# Designing a nanobody against dynein light chain

A glutamate in the middle of a helix marks this site on dynein light chain, with more acidic residues nearby and a short strand alongside. All structures and binding outcomes here come from a prediction model rather than from experiments.

Target: MAEDLKVVIKSVDMGEEMQSEAIEVTTQAVKQSVQEKDMAAHIKREFDKKYQPTWHCIVGKSFGSYVTHETKHFIYFYIGNLAVLLFKSG

Starting nanobody: QVQLAESGGGLVQAGGSLRLSCAASGRTFNLILQGWFRQAPGKERDFVAGILVRSGYTYYADSVKGRFTITRDNYKNTLYLQMDSLKPEDTAVYYCKGSVYKPSRGEGEDVWGQGTLVTVSS

Numbering runs sequentially along each chain, without an antibody scheme. That glutamate is the target's E24. The nanobody's CDR2 lies against its helix, while CDR3 follows the target strand from V7 to I9. Every mutation is made in the nanobody and compared with the baseline, the best design so far.

## 1. What does Y57R do?

Result: Computed binding goes down. In CDR2, tyrosine rests against target Q28 and Q32, whereas arginine keeps only Q28. The nanobody also loses R54's salt bridge to target E24 and Y59's hydrogen bond to target K31. A flat ring probably covers these glutamines better than a flexible, charged chain.

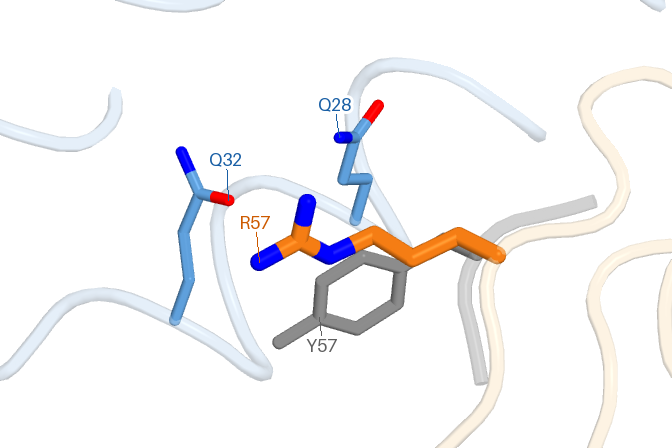
Y57R beside Q28 and Q32, with the old side chain gray, the new one orange and target residues blue. The close-ups each come from a single predicted structure, whose polar contacts are dashed; a bond that most other predictions lack is treated as absent in the text.

## 2. How do R54L, Y57D and Y59H fare together?

Result: The variant is predicted to bind far worse, and the model cannot place it reliably. These CDR2 mutations remove the arginine that pairs with target E17, E21 and E24, plus the tyrosines facing target Q28, Q32 and K31. Any of them could be responsible.

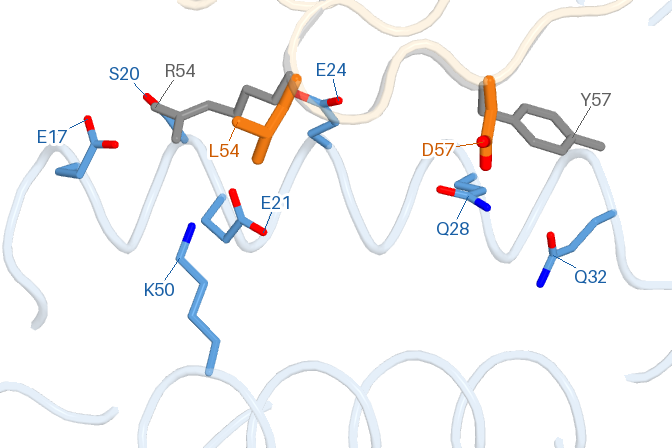
R54L and Y57D laid onto the earlier pose, near target E17, S20, E21, E24, Q28, Q32 and K50.

## 3. What happens with R54P?

Result: The predicted effect is strongly negative, with no dependable binding position. Proline has neither a positive charge for the target's glutamates nor a backbone NH to donate a hydrogen bond. It may also distort CDR2, so charge need not be the whole explanation.

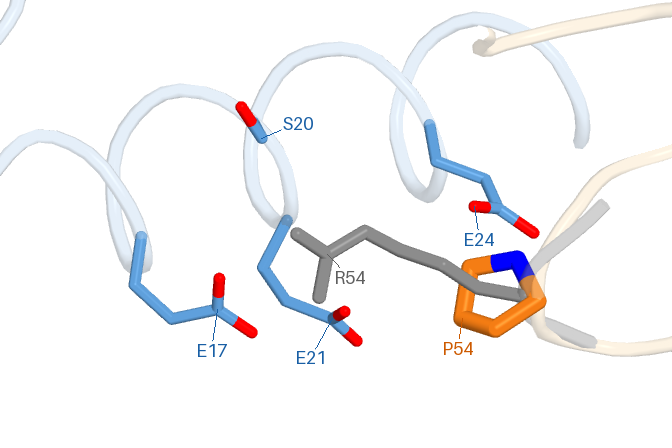
R54P laid onto the earlier pose, near target E17, S20, E21 and E24.

## 4. What about L33W, L52I and S55D?

Result: Computed binding drops sharply, and the placement becomes uncertain. In the baseline, CDR1's L33 touches target K31, while CDR2's L52 lies against target E24, T27 and Q28. S55D puts a negative charge where the backbone bonds to target E24. Repulsion is plausible, but so is crowding by tryptophan or isoleucine.

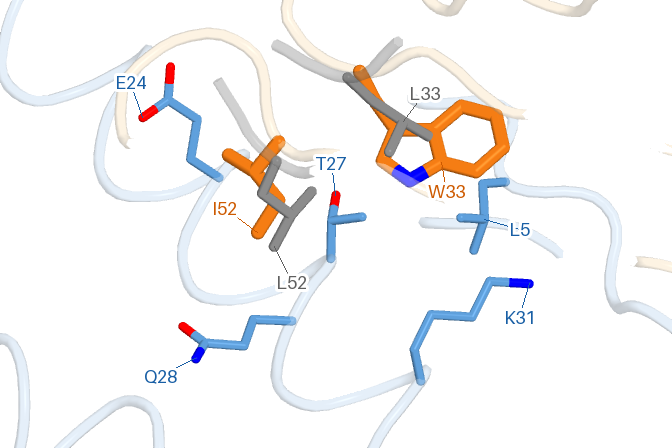
L52I and L33W with target L5, E24, T27, Q28 and K31.

## 5. How does the design respond to V53M, Y101P and G106F?

Result: It is far inferior by the score, and the pose moves. CDR2's M53 gains a backbone hydrogen bond to target E24, but CDR3 loses much of its hold. Y101 lies against target V7, I9, Q19 and I23 and hydrogen-bonds to Q19, whereas proline only grazes I9 and Q19. F106 loses glycine's backbone pairing with target I9. These losses probably outweigh the gain.

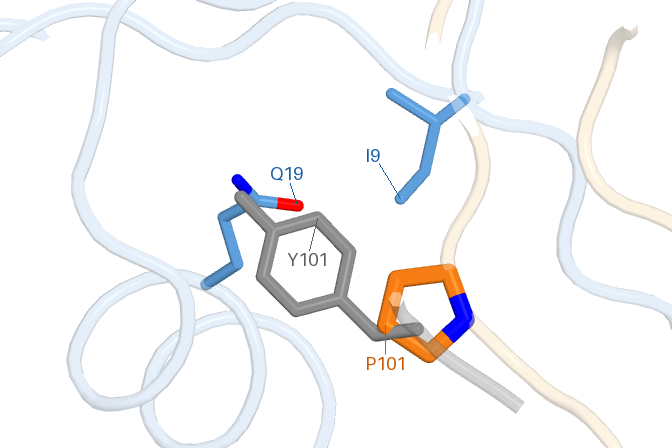
Y101P near target I9 and Q19, with the old binder laid onto the new pose.

## 6. What does L52A change?

Result: This mutation is expected to hurt greatly, and no reliable pose emerges. Leucine covers the target helix at E24, T27 and Q28. Alanine's methyl group is probably too small to fill that space.

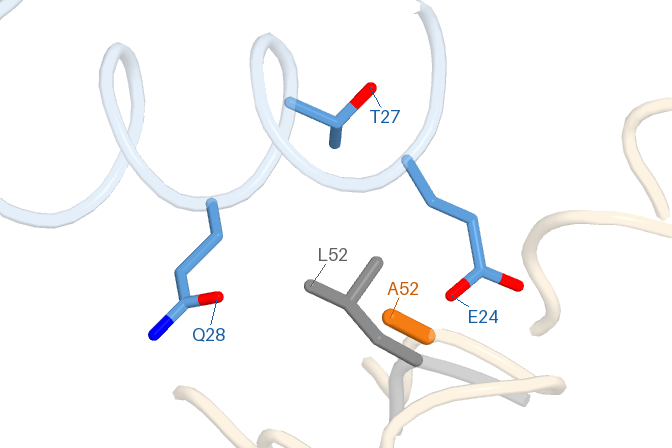
L52A with target E24, T27 and Q28.

## 7. What follows from V53L, P103N and G106P?

Result: The design is predicted to bind worse. L53, like valine, only brushes target E24. In CDR3, N103 keeps proline's contact with target E16 and adds a backbone hydrogen bond to Q19, while P106 still pairs with target I9. However, the pose shifts, and hydrogen bonds to target K31 and E3 disappear. The mutated residues' own contacts do not explain the decline.

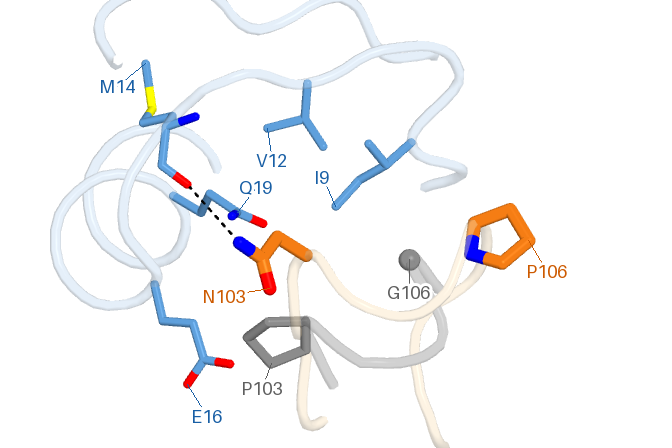
P103N and G106P with target I9, V12, M14, E16 and Q19.

## 8. How do Y57N, P103R and G106M perform?

Result: Computed binding falls steeply, leaving the nanobody's position unclear. N57 removes the ring over target Q28 and Q32. R103 might complement target E16, but replacing both a proline and a glycine could reshape CDR3. The individual effects cannot be separated.

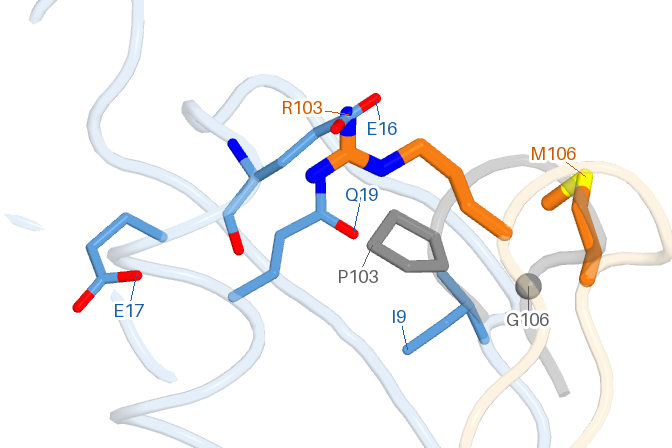
G106M and P103R laid onto the earlier pose, near target I9, E16, E17 and Q19.

## 9. What is the effect of F29L?

Result: Predicted binding is about unchanged, so the baseline stays. Neither side chain at this CDR1 position makes lasting contact with the target. The framework's F47 loses contact with target M1 and E3, apparently at little cost.

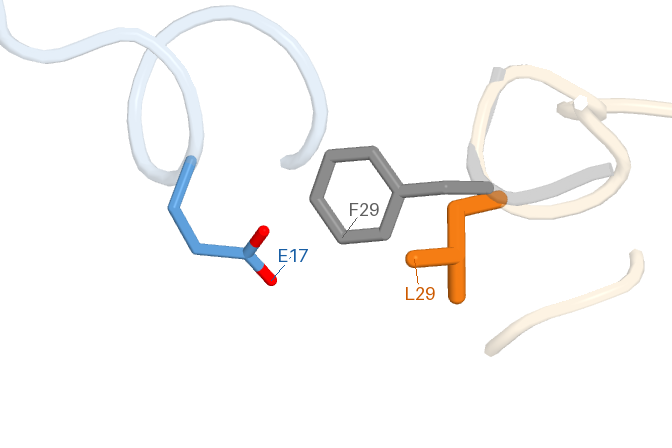
F29L with target E17.

## 10. How does L52M compare?

Result: It is far inferior by the score. Methionine keeps leucine's contacts with target E24, T27 and Q28 and also reaches K31, but the nanobody's I32 and R54 lose touch with target S20. Together with L52A, this suggests that the position needs leucine's particular size and shape.

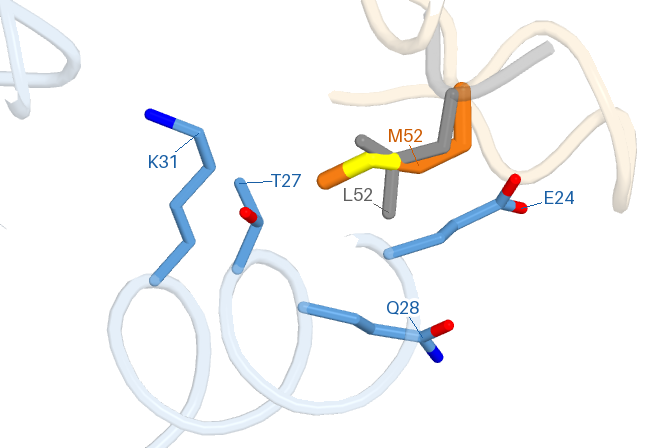
L52M with target E24, T27, Q28 and K31.

## 11. What comes of R54T, Y101F and P103K?

Result: The combination is expected to hurt badly, and the model settles on no convincing arrangement. T54 cannot form salt bridges with the target's glutamates, F101 lacks a hydroxyl for target Q19, and K103 replaces the proline against target E16. Losing R54 is a reasonable suspect, though it is not isolated here.

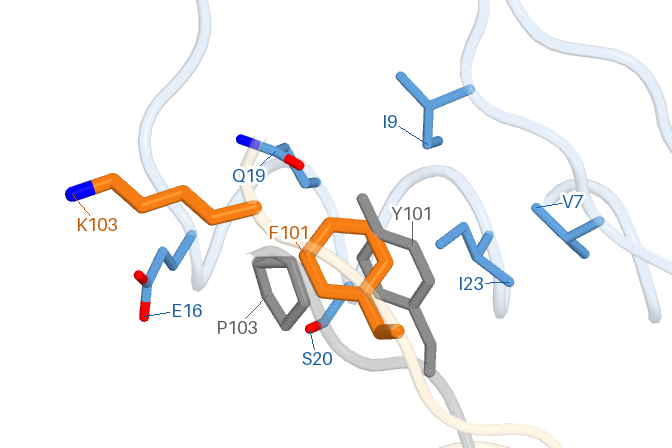
Y101F and P103K with target V7, I9, E16, Q19, S20 and I23.

## 12. What do P103N, G106T and D110N do?

Result: The predicted effect is heavily negative, with an unreliable pose. D110 has no steady partner in the baseline, while P103 meets target E16 and G106 pairs with target I9. Branched threonine may resist a backbone shape that glycine allows, but any of these CDR3 mutations could contribute.

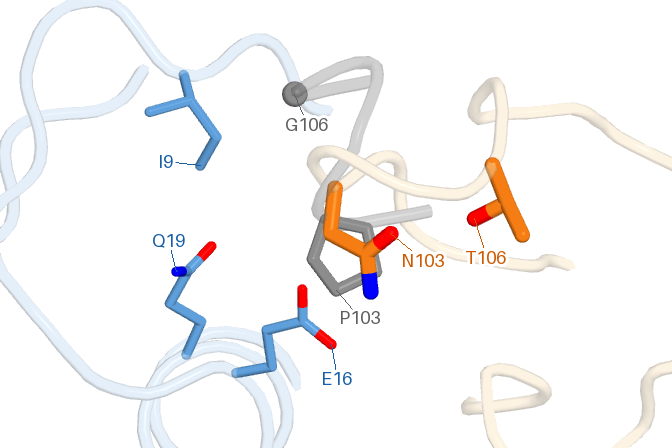
P103N and G106T laid onto the earlier pose, near target I9, E16 and Q19.

## 13. Where do L52K, Y59W and P103N lead?

Result: Computed binding goes far down, and no trustworthy complex forms in the model. K52 brings charge to leucine's packing site, W59 removes the hydroxyl available to target K31, and N103 alters the loop at target E16. Given the earlier sensitivity of position 52, lysine is a likely contributor.

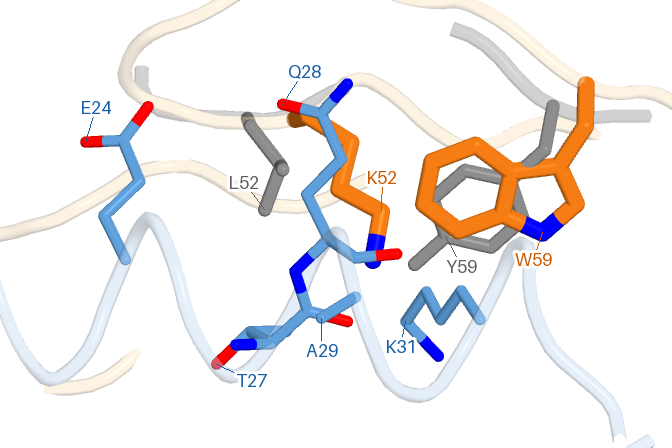
L52K and Y59W laid onto the earlier pose, near target E24, T27, Q28, A29 and K31.

## 14. What happens with G108T?

Result: The design is predicted to bind far better and becomes the baseline. Glycine meets target V7 only backbone to backbone. Threonine keeps that pairing, packs against V7, hydrogen-bonds to its backbone through the side chain and adds a backbone bond to target K6. The neighboring nanobody residue E107 now lies against target K6 and V8. Threonine favors strand conformations, so it probably steadies this stretch of CDR3 as well.

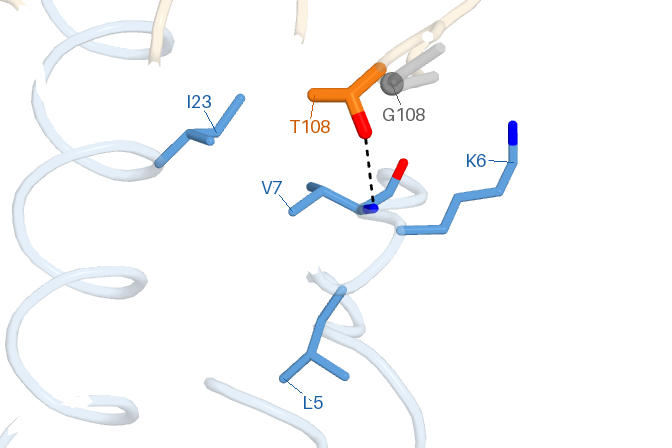
G108T with target L5, K6, V7 and I23.

## 15. How do L52I, Y57F and T108A fare?

Result: The variant is inferior by the score, so T108 stays. I52 preserves leucine's contacts, but F57 loses target Q32 and keeps only Q28. A108 merely grazes target V7, giving up threonine's hydrogen bonds and packing. That is a plausible cause, although the CDR2 mutations may share the cost.

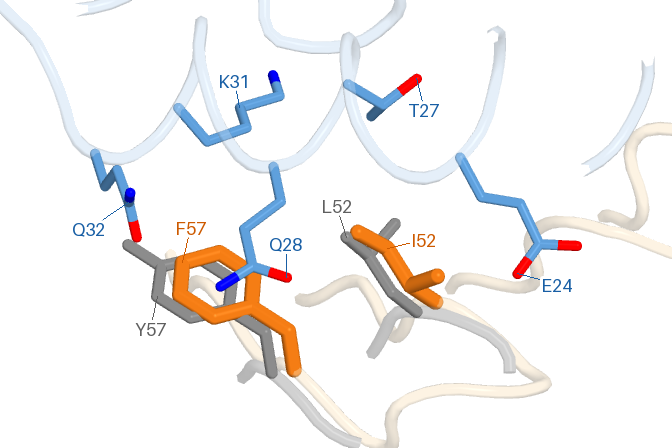
L52I and Y57F with target E24, T27, Q28, K31 and Q32.

## 16. What about L33E, S99F and E107I?

Result: Computed binding goes up, and all three mutations carry forward. In CDR1, L33 only brushes target T27, whereas E33 forms a salt bridge with target K31 and touches M1. In CDR3, F99 lightly reaches target D4, L5, V7 and T27, where serine has no steady contact. I107 gives up a salt bridge to target K6 but still packs against K6 and V8. The new charge pair and strand-friendly isoleucine may both help, but neither is tested alone.

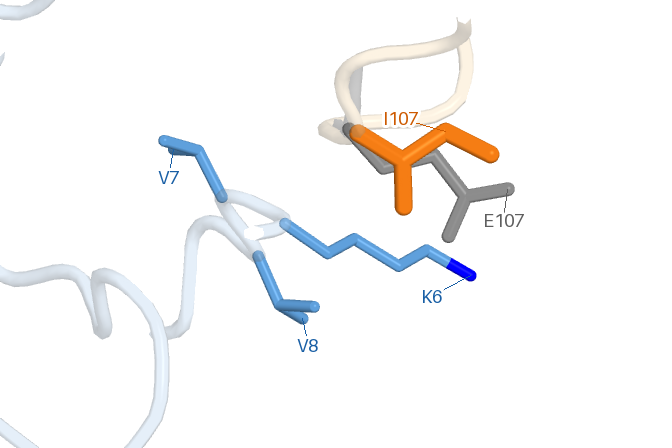
E107I with target K6, V7 and V8.

## The final design

The best design combines G108T with L33E, S99F and E107I. It is far superior to the start by the score, and its interface is modelled with confidence.

Final nanobody: QVQLAESGGGLVQAGGSLRLSCAASGRTFNLIEQGWFRQAPGKERDFVAGILVRSGYTYYADSVKGRFTITRDNYKNTLYLQMDSLKPEDTAVYYCKGFVYKPSRGITEDVWGQGTLVTVSS

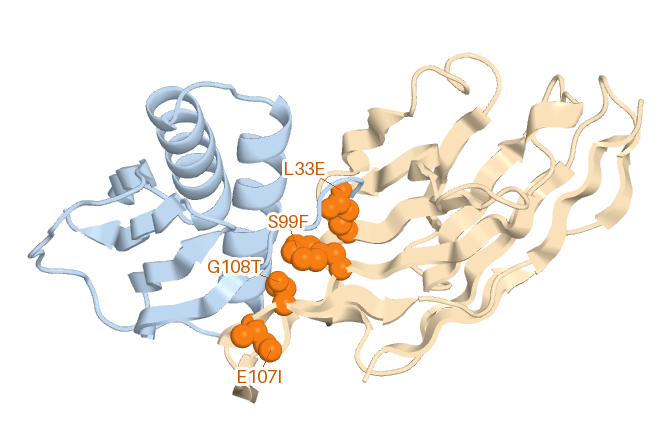
The final complex, with the target pale blue, the binder pale orange and side chains that differ from the start as orange spheres.

## What does this target want from a binder?

Against the target helix, the predictions favor arginine at nanobody position 54 for E24, leucine at 52 for close packing, and tyrosines at 57 and 59 for Q28, Q32 and K31. Glutamate at 33 appears to suit target K31, though the evidence comes from a combined trial.

Along the target strand, they favor CDR3 backbone pairing through G106 and T108, with threonine's hydroxyl and methyl group giving the clearest gain. Isoleucine fits at 107, and Y101 offers a broad ring between target I9, Q19 and I23.

The predictions argue against shrinking or lengthening L52, putting proline at 54 or putting arginine at 57. Every combination that replaces Y101, P103 or G106 also scores lower, although those positions are never tested singly.